# Mutating a minibinder against a DjlA domain protein

The target was a co-chaperone DjlA N-terminal domain-containing protein from Alphaproteobacteria.

Target sequence: MIAFLKSLLSDESDKAAVSLPNEERVATAALLVEAALSDNDFQDVERDAITAVLVRHYGISDADAREVVHQAEIAHAESEQLFYFTRTIKDSFPFESRVQMIEMLWEIAYADGKLSKFEANLVRRIAGLIYVSDRDRGDARKRVMARLGIKED

Starting binder sequence: SPPMTLDELGEFLYEIRDESAEKEGVSEEAVADFVHEAVELIQEKIPDPSKYDELAKRIAELVDEIDYSSEEAVLEFIEEFAQ

Here is the predicted structure of the unmutated complex.
């Protein structure tokens, strides 16, 4: 486990908030922050979108999802290295979790109903870095498109 | 223009290796492993970002000179560059 992620999960007055599922959620949120930051400052609309994706996929409360996003924003602002997150995810999380992360990335990329070439290339690069094959990435994309009612090109 | 960041250098390494992997049938997992190892080595040995533009240029030249893009050759070059 990378010391950076451990420091974000540091012991505070409420130790019950720190767990392995929270590490996964923070790592996922950090990837989603990266995807949402295209060429724009991270704003409330992006934060709300990531929060909603975390609520849907993890079944956590809006408040808990916002706290996870807050921790991910700190991690992103303090890190120069996407590759620490992708290496940690590759080494630490099971295949099903890694595919779920890619599904969430697709949901963020499709947030306005369209997919840019930049977003598609970013999802492809992240998927490769976390050991999600081209086939599994494509299958995840199709599941997201179906869920969102988006037709294939 | 501002100096290249480590993330930008890692993206460059991914693109260079990914292009070679298609030609040579190298797996997606091998590309990922190389990039993670190279970025970790650069962070450890070459923490000063002002060197990253030159490092990227030298790696591109090395890859162009070799018919086969060897991961070992690039990692060895990074270590030599760090001296």
């Amino acid at each position: 486990m990378i010391a950076f992620l451990k420091s974000l999960l540091s012991d505070e007055s409420d130790k019950a908030a720190v767990s392995l599922p929270n590490e996964e959620r923070v790592a996922t949120a950090a990837l989603l922050v990266e995807a949402a930051l295209s060429d724009n400052d991270f704003q409330d609309v992006e934060r709300d979108a990531i929060t909603a994706v975390l609520v849907r996929h993890y079944g956590i409360s809006d408040a808990d999802a916002r706290e996870v996003v807050h921790q991910a924003e700190i991690a992103h602002a303090e890190s120069e290295q996407l590759f620490y997150f992708t290496r940690t995810i590759k080494d630490s999380f099971p295949f099903e979790s890694r595919v779920q992360m890619i599904e969430m990335l697709w949901e963020i990329a499709y947030a306005d109903g369209k997919l840019s070439k930049f977003e598609a290339n970013l999802v492809r690069r992240i998927a490769g870095l976390i050991y999600v094959s081209d086939r599994d990435r494509g299958d995840a994309r199709k599941r997201v498109m179906a869920r969102l009612g988006i037709k294939e090109d | 223009s501002p100096p290249m960041t480590l993330d930008e250098l890692g993206e460059f390494l991914y693109e260079i290796r990914d292009e070679s992997a298609e030609k040579e049938g190298v797996s997606e997992e091998a590309v990922a492993d190389f990039v993670h190892e190279a970025v970790e080595l650069i962070q450890e040995k070459i923490p000063d970002p002002s060197k990253y533009d030159e490092l990227a240029k030298r790696i591109a030249e090395l890859v162009d000179e070799i018919d086969y893009s060897s991961e070992e050759a690039v990692l060895e070059f990074i270590e030599e560059f760090a001296q």

All structures and binding effects described here were predicted by computation, not measured in a laboratory.

## E29I

The E29I mutation seemed to hurt predicted binding badly. In the starting design, E29 on the binder's second helix rested against target Y131. With isoleucine there, the binder could not be placed reliably on the target, so no new contacts were available to explain the loss. The starting sequence remained the working design.

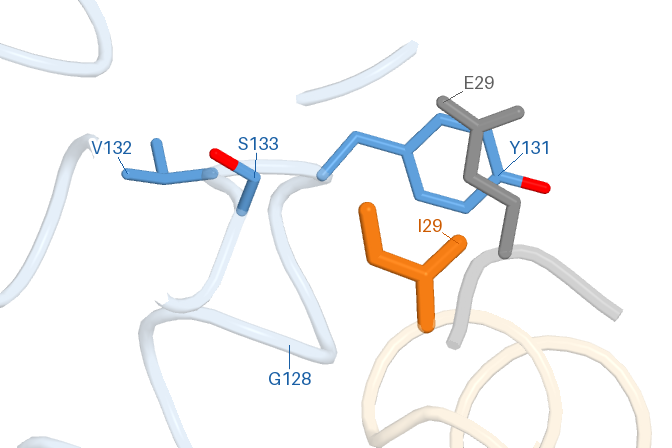
Binder E29I near target G128, Y131, V132 and S133, with the old side chain gray, the new one orange and target residues blue. Dashes in these pictures mark polar contacts in a single prediction; some don't hold up in repeat predictions, and the text doesn't count them.

## E28L

The E28L mutant looked like a wash in the predictions and was set aside. Binder E28, on helix 2, sat near the similarly negative target D134. Leucine removed that pairing but only grazed target G128 and V132, while binder D33 gained a salt bridge to target K90. The repulsion had probably cost little.

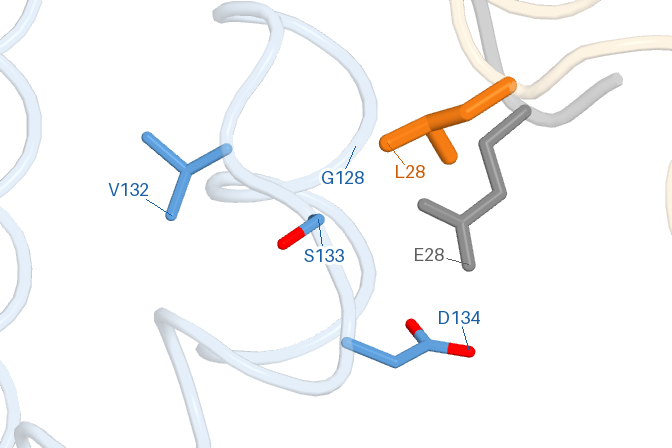
Binder E28L beside target G128, V132, S133 and D134.

## D7N

Next came D7N, which improved predicted binding. On helix 1, binder D7 had leaned on target Q81 and L82 and hydrogen-bonded to the L82 backbone. Asparagine kept that bond and settled against target E80, adding a backbone hydrogen bond there, although binder L6 lost contact with target Q81. A neutral amide plausibly suited the acidic E80 better than a carboxylate did. This mutant became the working design.

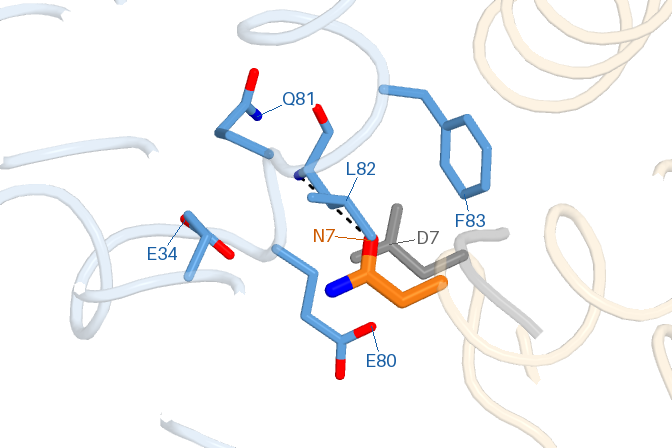
Binder D7N with target E34, E80, Q81, L82 and F83.

## T5R/E29L/D33W

Once T5R/E29L/D33W was introduced, the binder was predicted to hold the target far more loosely. Binder T5, in a loop, had hydrogen-bonded to target E80. On helix 2, E29 and D33 had both touched target Y131, with D33 also hydrogen-bonding to it and pairing with target K90. The mutant gave no dependable bound structure and was dropped. Lost polar contacts may have mattered, but no single mutation could be blamed.

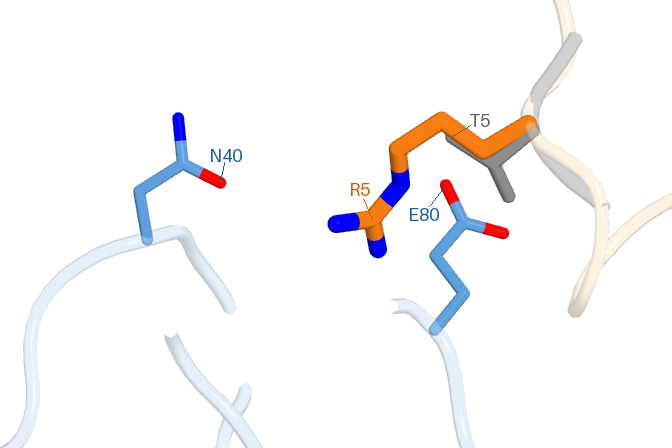
Binder T5R near target N40 and E80.

## H36Y

If the binder took on H36Y, its engagement with the target was expected to be preserved. H36, on helix 2, nestled among target F83, T86, R87, K90 and L129, hydrogen-bonding to T86 and the R87 backbone. Tyrosine, another ring with a polar group, kept all of this and added a bond to the L129 backbone, while binder V35 lost touch with L129. With no net gain, the working design kept histidine.

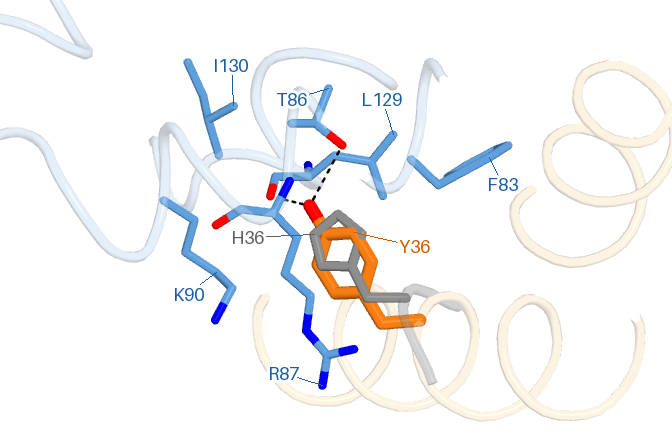
Binder H36Y among target F83, T86, R87, K90, L129 and I130.

## H36Q

H36Q appeared to damage modelled binding severely. Glutamine could in principle supply hydrogen bonds like those of histidine, but no trustworthy complex emerged. Polar groups alone were perhaps insufficient without a flat ring to fill the space by target F83 and L129. The mutation was not kept.

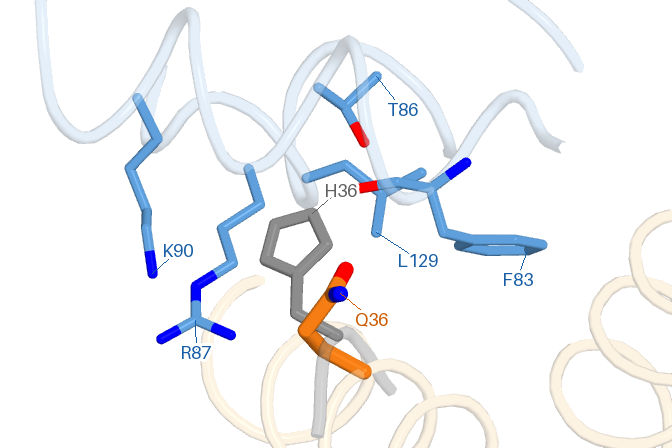
Binder H36Q with target F83, T86, R87, K90 and L129.

## H36F

The H36F mutant looked like a large step backward in the predictions. Phenylalanine touched the same target residues as histidine but could not hydrogen-bond to target T86 or the R87 backbone, and binder V35 lost contact with target L129. Since the tolerated tyrosine had also lost that V35 contact, the missing hydrogen bonds were the likelier cause. Histidine stayed.

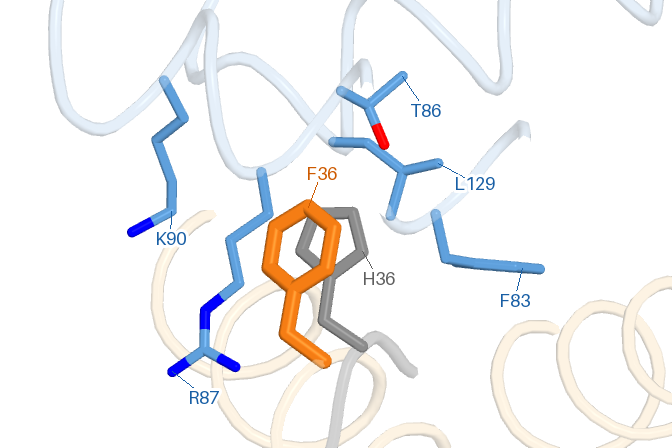
Binder H36F amid target F83, T86, R87, K90 and L129.

## E15D

Then came E15D, which strengthened computed binding. Binder E15, on helix 1, had formed a salt bridge with target R125, whereas aspartate paired with both R124 and R125. The charge was unchanged, so the shorter side chain presumably held it in a better place between the arginines. E15D joined D7N in the working design.

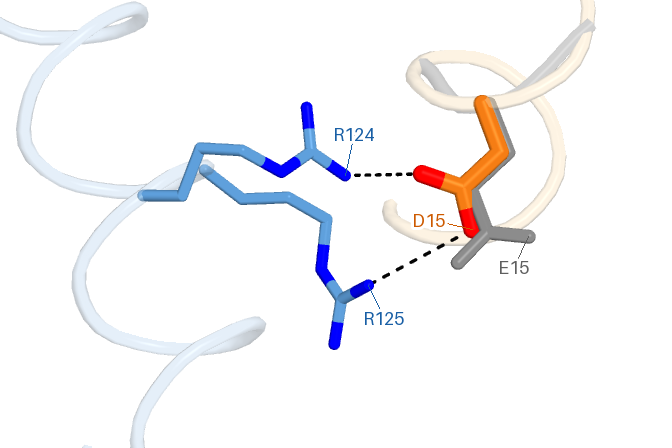
Binder E15D beside target R124 and R125.

## E11L/R17F/D18E

With E11L/R17F/D18E in place on helix 1, the binder was predicted to grip the target more tightly. Binder L11 gave up the salt bridge from E11 to target R125 but still lay against that residue, and it now reached the hydrophobic target residues L82 and F83. Binder position 17 made no lasting target contact before or after, and E18 kept the salt bridge from D18 to target R124. Binder T5 and N7 lost their hydrogen bonds to target E80.

The new nonpolar packing offered a plausible explanation, but none of these mutations was tried alone. All three were carried forward.

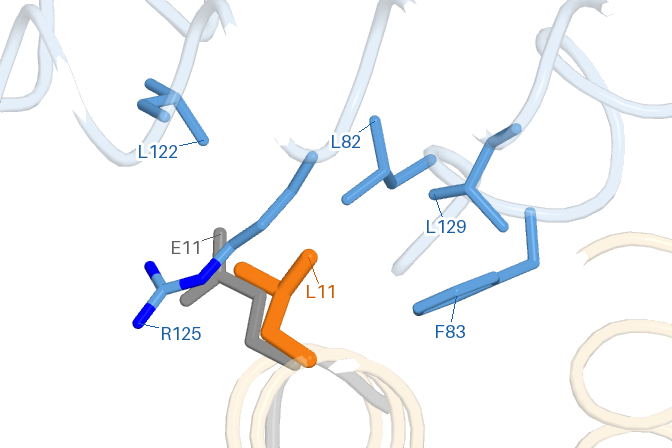
Binder E11L with target L82, F83, L122, R125 and L129.

## H36W

If the binder acquired H36W, its engagement was expected to be impaired. Tryptophan reached target Y131 but lost histidine's contact with target T86 and its hydrogen bonds. Binder D33 also lost its salt bridge to target K90 and its packing against Y131, and binder V35 parted from target L129. The larger ring probably fitted poorly and disturbed its neighbours, and it was not retained.

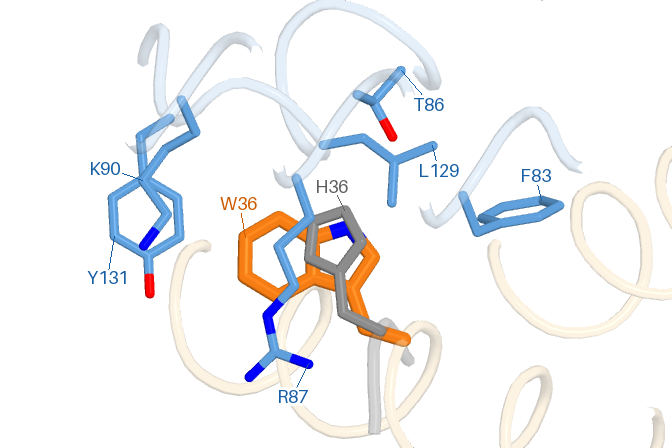
Binder H36W among target F83, T86, R87, K90, L129 and Y131.

## Y14F

Y14F seemed not to matter for predicted binding. Either ring at this helix 1 position lay across target R125, G128 and L129, suggesting that the tyrosine hydroxyl contributed little. Elsewhere, binder N7 gained a hydrogen bond to target E34. The working design kept Y14.

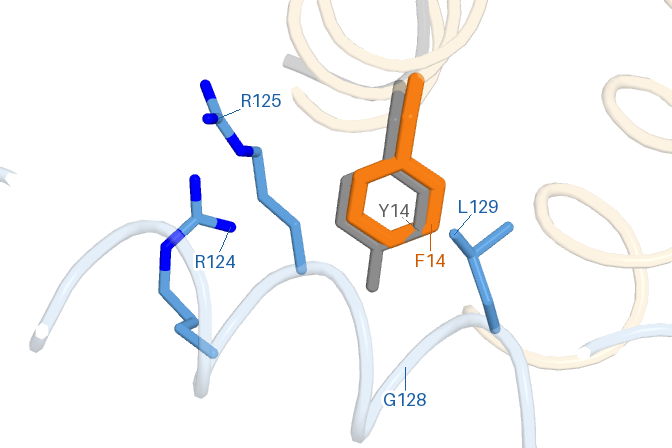
Binder Y14F beside target R124, R125, G128 and L129.

## L6V

The L6V mutant looked no better or worse in the predictions. Both leucine and valine, on helix 1, merely brushed target E80 and F83, so shortening the side chain probably sacrificed little. Binder T5 and N7 gained hydrogen bonds to target E80 and E34, respectively, and binder L11 reached target L122, without evident benefit. L6 stayed.

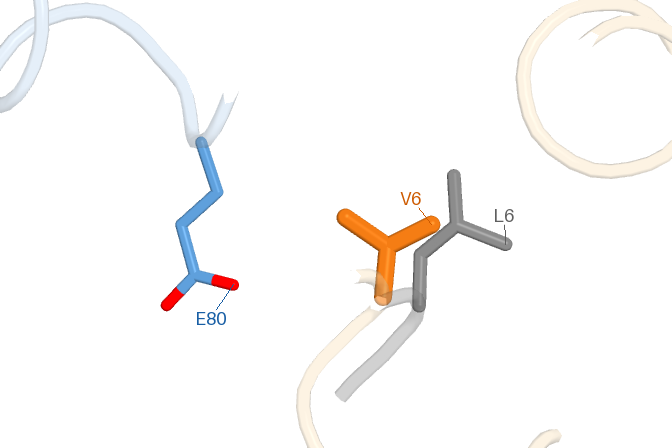
Binder L6V near target E80.

## E37D

E37D followed, and it left modelled binding about where it was. Binder E37, on helix 2, had scarcely reached target R87. Aspartate formed a salt bridge with it, and binder N7 picked up contact with target Q81. Binder E40 already paired with R87, which may have limited the value of another acid. The mutation was left out.

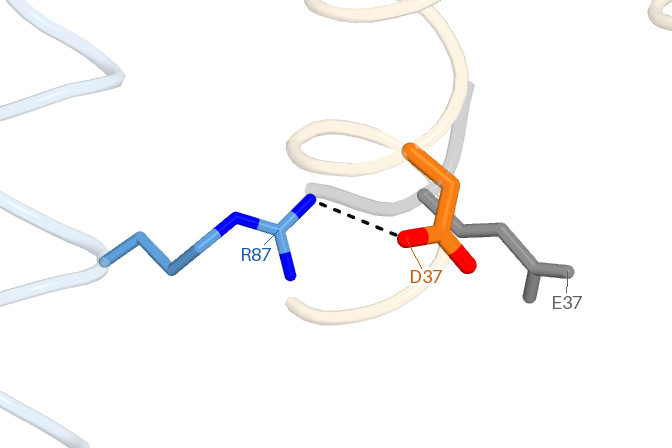
Binder E37D beside target R87.

## L11I/Y14I/D15E

Once L11I/Y14I/D15E was made on helix 1, the binder was predicted to bind more loosely. Binder I11 kept contact with target R125 but lost L82 and F83. Binder I14 traded target G128 for F83, and binder E15 no longer paired with target R124. On helix 2, A32 and V35 lost contact with target Y131 and L129, respectively.

Reversing the favorable E15D probably contributed, while the effects of the isoleucines could not be separated. The working design was unchanged.

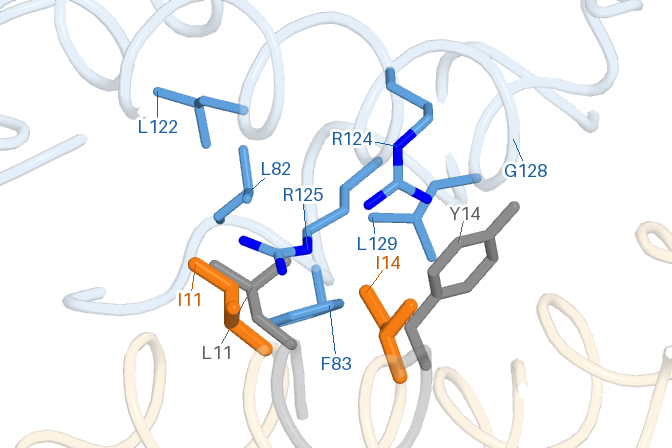
Binder L11I/Y14I with target L82, F83, L122, R124, R125, G128 and L129.

## E28N

If the binder carried E28N, its engagement was predicted to hold steady. Asparagine removed the negative charge near target D134 but only skimmed that residue and target G128. As with leucine, neutralizing this helix 2 position brought no clear benefit, so E28 remained.

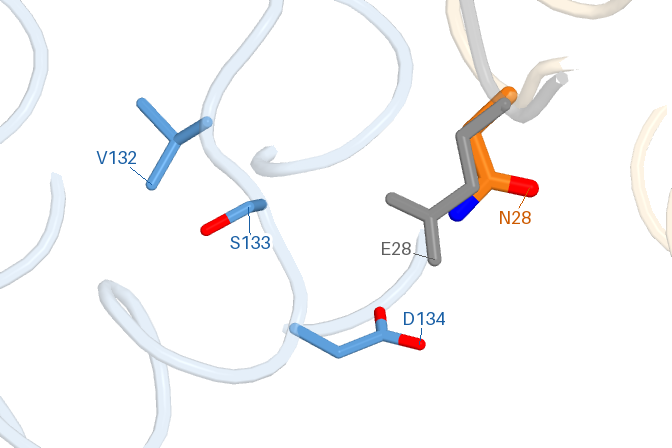
Binder E28N near target V132, S133 and D134.

## V35F

V35F appeared to make little difference to computed binding. On helix 2, phenylalanine met target F83 and L129 just as valine had. Binder L11 exchanged target L82 for L122, and binder E40 added packing against target R87. The extra bulk apparently rearranged contacts without improving the overall fit, and valine was retained.

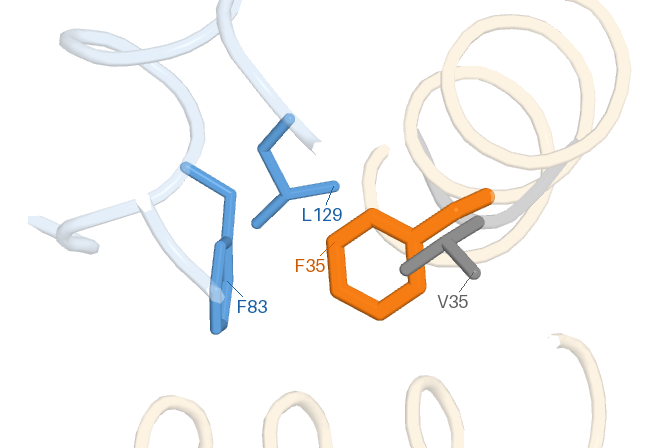
Binder V35F beside target F83 and L129.

## The resulting design and what the target favored

The best design carried D7N/E11L/E15D/R17F/D18E and was predicted to bind far better than the starting sequence, with a confidently modelled interface.

Final binder sequence: SPPMTLNELGLFLYDIFEESAEKEGVSEEAVADFVHEAVELIQEKIPDPSKYDELAKRIAELVDEIDYSSEEAVLEFIEEFAQ

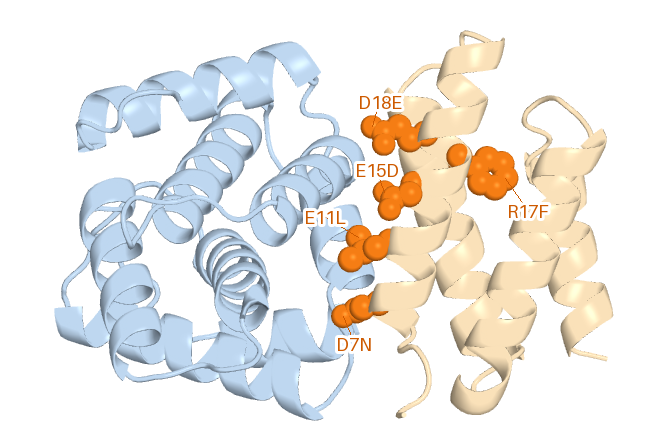
The whole final complex, with the target pale blue, the binder pale orange and side chains that differ from the start as orange spheres.

On binder helix 1, the predictions favored a neutral amide at position 7 beside target E80, aspartate at 15 for target R124 and R125, and nonpolar packing nearby. In the best design, that packing came from L11 against target L82 and F83 and an aromatic ring at 14 against target L129, while an acid at 18 also paired with R124.

On helix 2, they favored a hydrogen-bonding ring at position 36, either histidine or tyrosine. Around it, binder A32, V35 and V39 covered target F83, L129 and Y131, while binder D33 and E40 paired with target K90 and R87.

The predictions argued against glutamine, phenylalanine or tryptophan at binder position 36, isoleucine at 29, and the combinations T5R/E29L/D33W and L11I/Y14I/D15E. The substitutions tried at binder positions 6, 28, 35 and 37 were tolerated but offered no predicted advantage.